Scientist: The target is a WD repeat-containing protein from Reticulomyxa filosa, possibly just one domain of it. Where does the 86-residue minibinder sit?

Target: MDIQFVLELTVFKGHEGTVLNVKYSPYETNTICSGSCDESIRLWDIRSNKQINIFKGHTNYVRVIEYLPFVNNNNNNGDGTSIINSNIICSGSEDNTIRFWDIRNNKQLHVIKGSQNEDGGIMSLTFLALKNKENVSKKTDNSICNVNLCYGSIQGPIRIWG

Starting binder: QDLRERNRLVHNLPDGRRVVIRDFDFSDPKNRRARQVIIDPDGKETEKEVDLENAVVVKQGDWYLVITEVEGRPLFGYVRDPALLQ

Predicted structure:
Amino acid sequence: MDIQFVLELTVFKGHEGTVLNVKYSPYETNTICSGSCDESIRLWDIRSNKQINIFKGHTNYVRVIEYLPFVNNNNNNGDGTSIINSNIICSGSEDNTIRFWDIRNNKQLHVIKGSQNEDGGIMSLTFLALKNKENVSKKTDNSICNVNLCYGSIQGPIRIWG
Amino acid sequence: QDLRERNRLVHNLPDGRRVVIRDFDFSDPKNRRARQVIIDPDGKETEKEVDLENAVVVKQGDWYLVITEVEGRPLFGYVRDPALLQ
């Protein structure tokens, strides 16, 4: 229950409506991201107490924010993968869209629309590690790339994409 | 396991088919391409080359974030730069 904890911080001012979701960066310990009834997403630097960025494009309350994880089936022997900082955030809104944002250049990358008939608005989302295995599990184990998204909606359905 | 072969996006459709996007070619930034394979429940494969011009392809170090859709369903993930796997 960490939303109420963040709302007690008086250092971060700028949102023009209720702050509905706050997310600490899993990749940088000094960055907070927030979504609001003012339809914006804002990025904050804890060390300087300053707003880093604002992302506008949603047309209703921003209910949920998540950092896009790296889906990395790291095999150090051939992959050579370093620690990978995600520069992508994903937001869900009562405008019935899920949007992807590139933090580096402040650009909206993509919009996924929920079902107009069955969703009516995005209330929650998370990224999943799904079992892709079937009876022939070798084929599904050969992927290093997939990211799966799960979201909950105003009208009740839960959907999984990716 | 061959990392080139594992550099793919995989999605299981509700009807039991499986969609695989593989063999990414990002060598021409203006003509990024991949191969789409649809695998029926009985194992029959249908494949074609697809262009990624309408997909989101964003460089993230040695990886690319790819966001695309197959049959109205979002399919996305991080694809290792194919040039690094040759």

Colleague: On a largely hydrophobic patch of strands and loops, pairing backbones with target Ile144, Cys145 and Val147. All structures and outcomes here are model predictions, so experiments might disagree.

Scientist: Does a binder with Val10Asn, Ile67Gln and Arg73Phe at least match the start?

Colleague: No, it is predicted to fall far short. Originally, Val10 makes a backbone hydrogen bond to target Asn146, Ile67 rests against target Phe100 and His110, and Arg73 against target Trp161. The variant cannot be placed reliably, so its contacts are unknown.

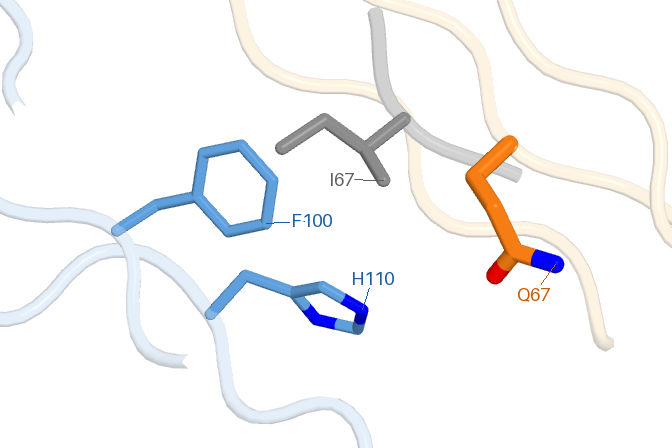
Ile67Gln beside target Phe100 and His110, with the old side chain gray, the new orange and target residues blue. Here and below, any dashes link polar atoms that lie close in one sampled model; some don't hold up in repeat predictions, and the text doesn't count them.

Scientist: Is the Val56Tyr, Ile67Gln variant a weaker or stronger partner?

Colleague: Much weaker, the predictions suggest, again without a dependable pose. Val56 normally meets target Leu109 and His110. Both variants put polar glutamine beside target Phe100, a plausible liability, though neither isolates it.

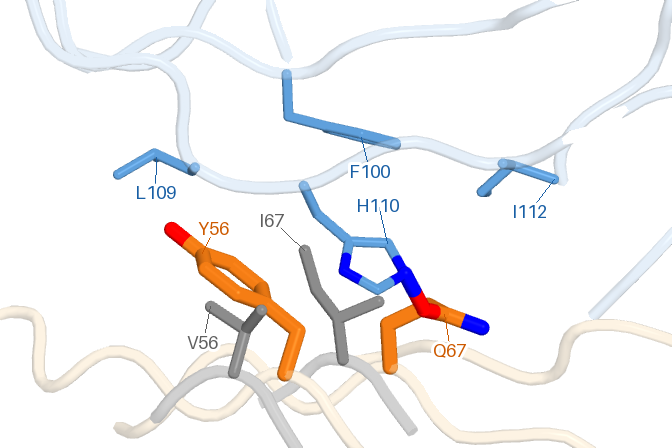
Ile67Gln and Val56Tyr near target Phe100, Leu109 and His110.

Scientist: How would Val56Ala and Lys59Arg affect engagement?

Colleague: They strengthen modelled engagement, giving a new working design. Alanine keeps target Leu109 but leaves His110, which gains a hydrogen bond from binder Glu69, perhaps because there is more room. Either residue at 59 only grazes target Arg104.

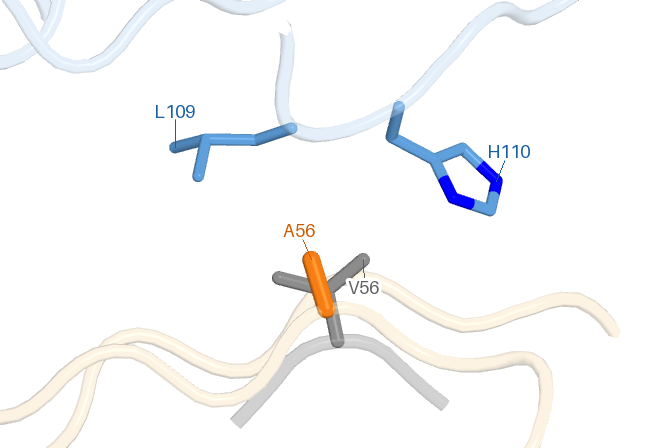
Val56Ala beside target Leu109 and His110.

Scientist: Would you expect poorer binding with Val10Pro, Gln60Pro and Val79Ala?

Colleague: Yes, far poorer in prediction, with no reliable placement. Val10 bonds through backbone to target Asn146, Gln60 skims the region around target Asn87, and Val79 contacts target Cys145. Proline lacks an amide hydrogen, so adding two may disrupt the binder's strands.

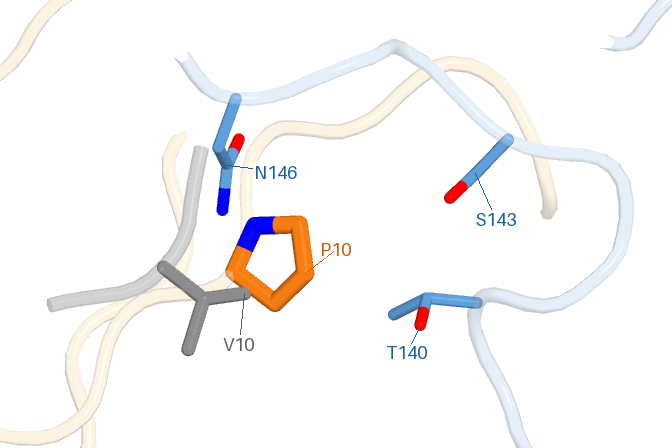
Val10Pro near target Thr140, Ser143 and Asn146.

Scientist: Do Asn31Lys, Gln60Leu and Pro74Ser reduce binding?

Colleague: Yes, predicted binding drops sharply. Ser74 retains proline's partners, target Ile112 and Trp161, and adds a hydrogen bond to His110. Leu60 meets target Ser86, while position 31 stays unengaged. But the binder shifts and its Arg6 loses target Asn142 and Ile144, which may outweigh those gains.

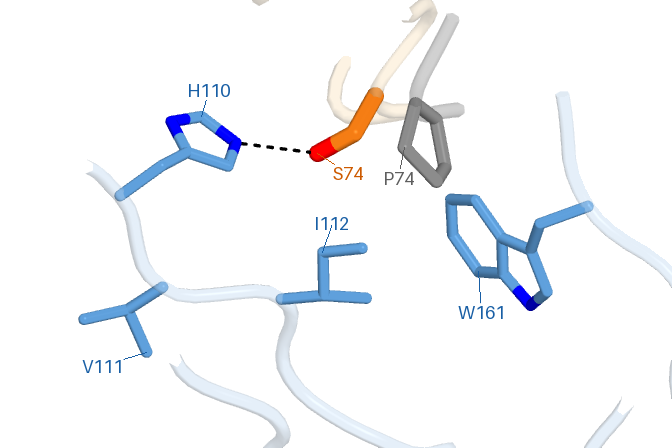
Pro74Ser among target His110, Ile112 and Trp161.

Scientist: Does the Leu3Met, Arg8Lys, Phe76Trp variant measure up to the working design?

Colleague: No, it is computed to be far worse. Phe76 contacts target Phe100, Phe127, Val147 and Leu149. Tryptophan, perhaps too bulky, keeps only Phe127 and loses the backbone bond to Val147. Met3 also lets go of target Ile144, and Lys8 of target Ser143.

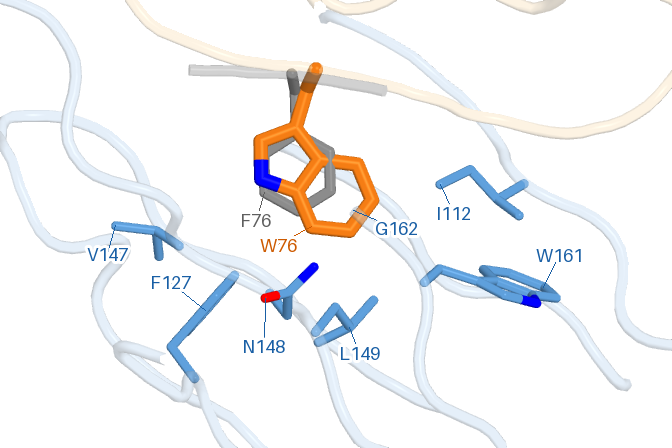
Phe76Trp among target Phe127, Val147 and Leu149.

Scientist: Do Ala56Met, Leu65Trp and Glu69Tyr make a weaker or stronger partner?

Colleague: Stronger, by prediction, and this becomes the working design. Met56 reaches beyond target Leu109 to Ile88, Phe100 and His110. Trp65 keeps target Leu68 and Ile88 and adds Phe100, Phe127 and Val147. Tyr69 preserves the hydrogen bond to target His110 and also lies against it. Together they probably fill the hydrophobic patch better.

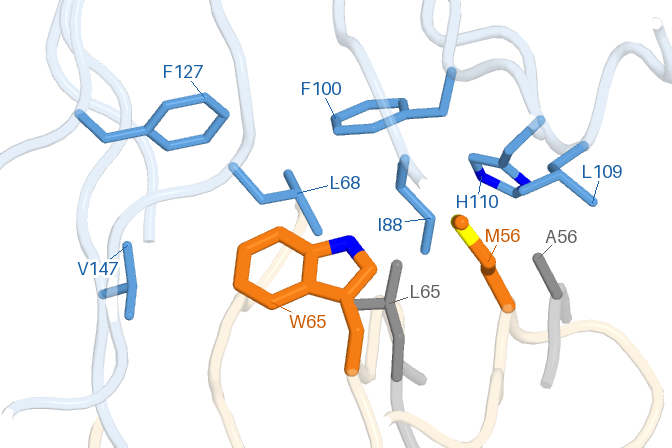
Leu65Trp and Ala56Met near target Ile88, Phe100, Leu109 and Phe127.

Scientist: What do Thr68Val and Phe76Leu do to engagement?

Colleague: Modelled engagement is about unchanged, so the working design stays. Leu76 gives up packing with target Phe100, Ile112 and Val147, but retains Leu149, Trp161 and the backbone bond to Val147. The ring seems dispensable here. Binder position 68 makes no lasting contact either way.

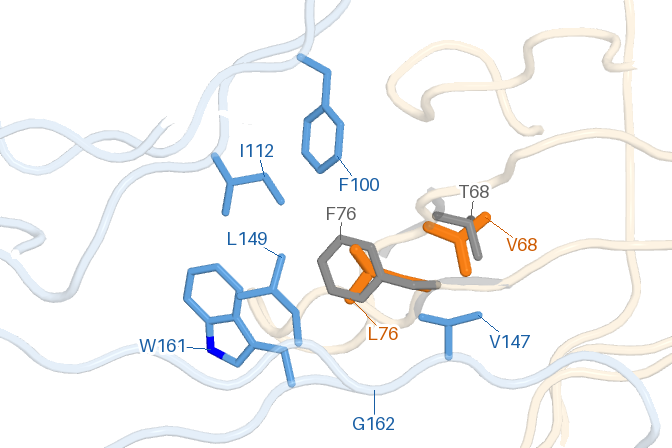
Phe76Leu and Thr68Val, with target Val147, Leu149 and Trp161.

Scientist: Is binding poorer with Tyr69Asn, Phe76Arg and Val79Thr?

Colleague: Yes, it is expected to be much poorer, and no trustworthy pose emerges. The ring against target His110 is gone, and arginine brings charge to a hydrophobic spot by target Val147 and Leu149, which is probably costly. Val79 only brushes target Cys145 to begin with.

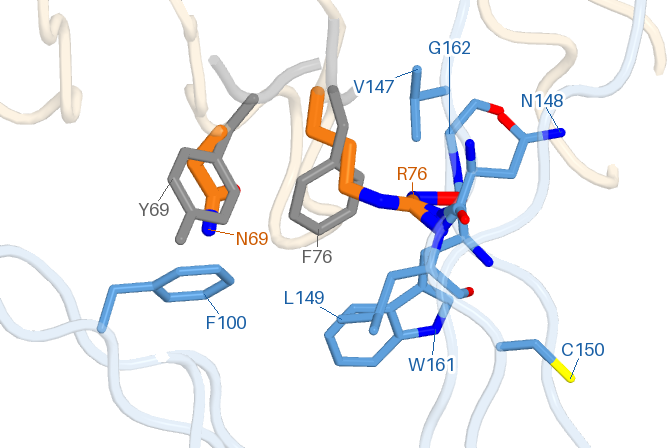
Phe76Arg and Tyr69Asn, with target Phe100, Val147 and Leu149.

Scientist: Do Leu3Arg, Trp65Val and Tyr78Phe reduce binding?

Colleague: Yes, greatly, according to the predictions. Val65 lacks tryptophan's reach to target Phe100, Phe127 and Val147. Phe78 has no hydroxyl to bond with target Pro69's backbone, and loses its pairing with Cys145. Arg3 drops a faint contact with target Ile144, and the backbone bonds of binder Arg6 and Arg8 disappear.

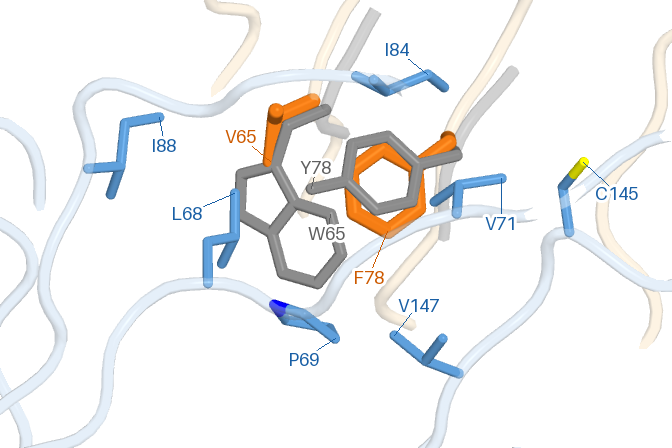
Tyr78Phe and Trp65Val near target Leu68, Pro69 and Cys145.

Scientist: Does the Asn54Asp, Gln60Arg, Arg80Glu variant at least equal the working design?

Colleague: No, its predicted binding falls short. Arg60 trades a hydrogen bond to target Asn87 for a salt bridge with Asp102, while Glu80 forfeits the bridge to target Asp79. Position 54 stays marginal. The binder also moves, detaching its Arg6 from target Asn142 and Ile144.

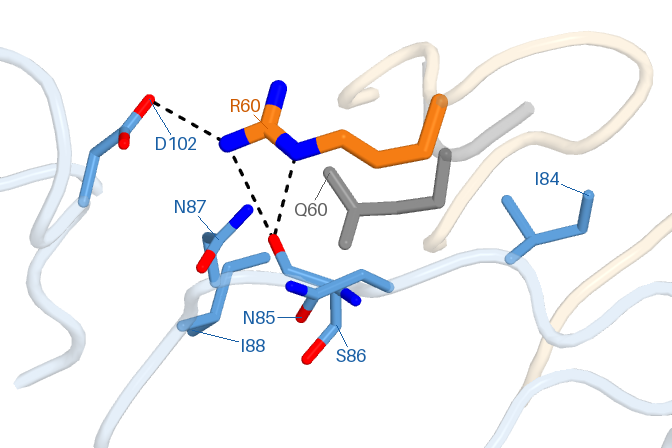
Gln60Arg near target Ser86, Asn87 and Asp102.

Scientist: Is the Arg6Thr, Arg8His, Asp62Asn variant weaker or stronger?

Colleague: Weaker, as modelled. Thr6 keeps target Asn142 but loses the pairing with Ile144, and His8 loses the backbone bond to target Ser143. Asn62 removes a like charge near target Asp79, apparently too little to compensate.

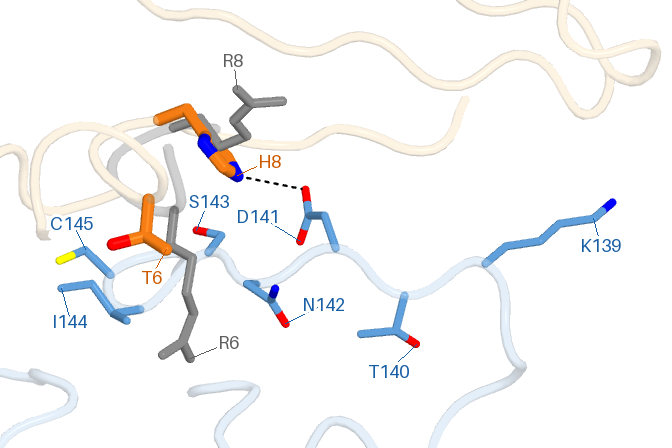
Arg8His and Arg6Thr along target Asn142, Ser143 and Ile144.

Scientist: How would Arg59Lys, Thr68Val and Phe76Leu affect engagement?

Colleague: They are predicted to strengthen it, and all enter the working design. Leu76 again covers less than phenylalanine but holds target Leu149, Trp161 and the Val147 backbone. Only Arg59Lys separates this from the earlier neutral variant, yet neither residue there steadily touches the target, so the contacts don't explain the gain.

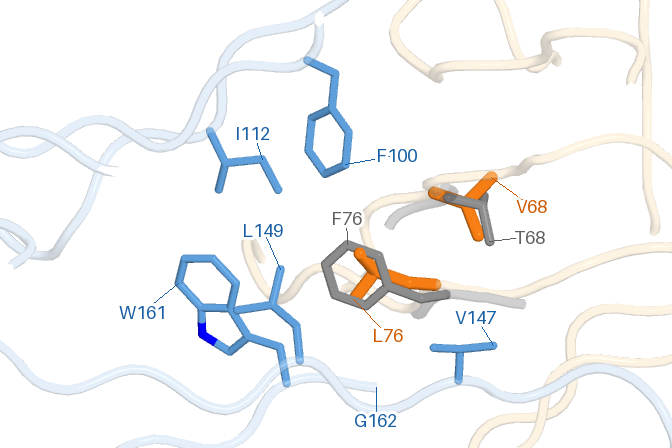
Phe76Leu and Thr68Val, with target Phe100, Leu149 and Trp161.

Scientist: Would Met56Val, Tyr69Glu and Leu76Phe give poorer binding?

Colleague: Yes, computed binding is far poorer. Val56 keeps target Leu109 and His110 but loses Ile88 and Phe100. Glu69 still bonds to target His110, and Phe76 to target Val147. Binder Trp65 also loses target Phe127, so thinner hydrophobic packing may be responsible.

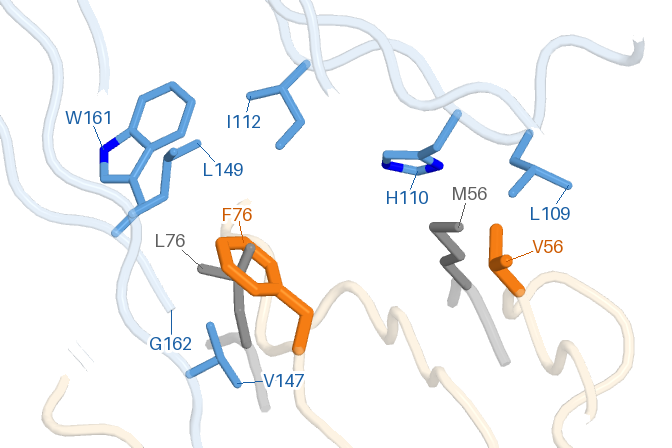
Leu76Phe and Met56Val, with target Leu109, His110 and Leu149.

Scientist: Do Arg18Lys, Tyr69Arg and Pro74Ala reduce binding?

Colleague: Yes, the predicted loss is large. Lys18 preserves the salt bridge to target Asp141, but Arg69 loses the hydrogen bond to target His110, and Ala74 keeps target Trp161 without Ile112. Binder Trp63 and Trp65 shed contacts too, suggesting a wider loosening.

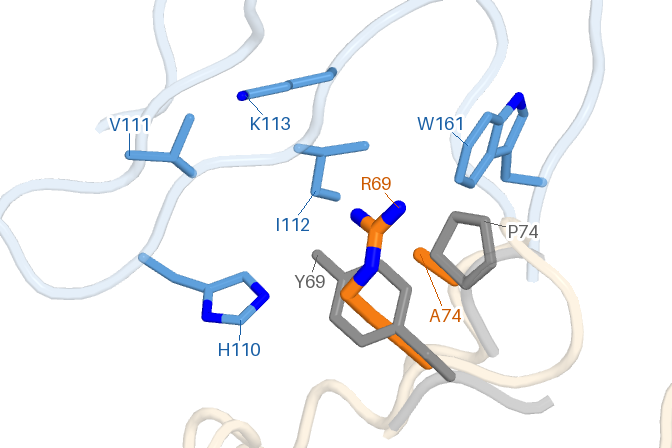
Pro74Ala and Tyr69Arg near target His110, Ile112 and Trp161.

Scientist: Which design is best overall?

Colleague: The one carrying Val56Met, Leu65Trp, Thr68Val, Glu69Tyr and Phe76Leu, with Lys59 restored. It is predicted to bind far better than the start, with a confidently modelled interface.

Final binder: QDLRERNRLVHNLPDGRRVVIRDFDFSDPKNRRARQVIIDPDGKETEKEVDLENAMVVKQGDWYWVIVYVEGRPLLGYVRDPALLQ

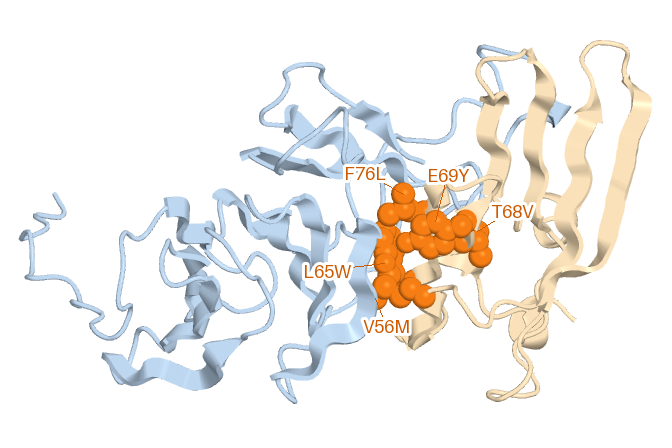
The final complex, target pale blue and binder pale orange, with side chains that differ from the start as orange spheres.

Scientist: So what does this target want from a binder?

Colleague: The predictions favor methionine at binder position 56 and tryptophan at 65 over the patch around target Phe100, with hydrophobic Ile67 alongside. They favor Tyr69 on target His110, Pro74 against target Ile112 and Trp161, and leucine or phenylalanine at 76. Binder Arg6, Arg8, Val10, Leu76 and Tyr78 supply backbone bonds along target Ser143 to Val147, while Gln60 and Arg18 add polar contacts.

Since the changes come in groups, individual blame is uncertain. Still, the predictions argue against new prolines in strands, glutamine at 67, arginine or tryptophan at 76, shrinking Met56 or Trp65, and anything that detaches the binder's Arg6 loop.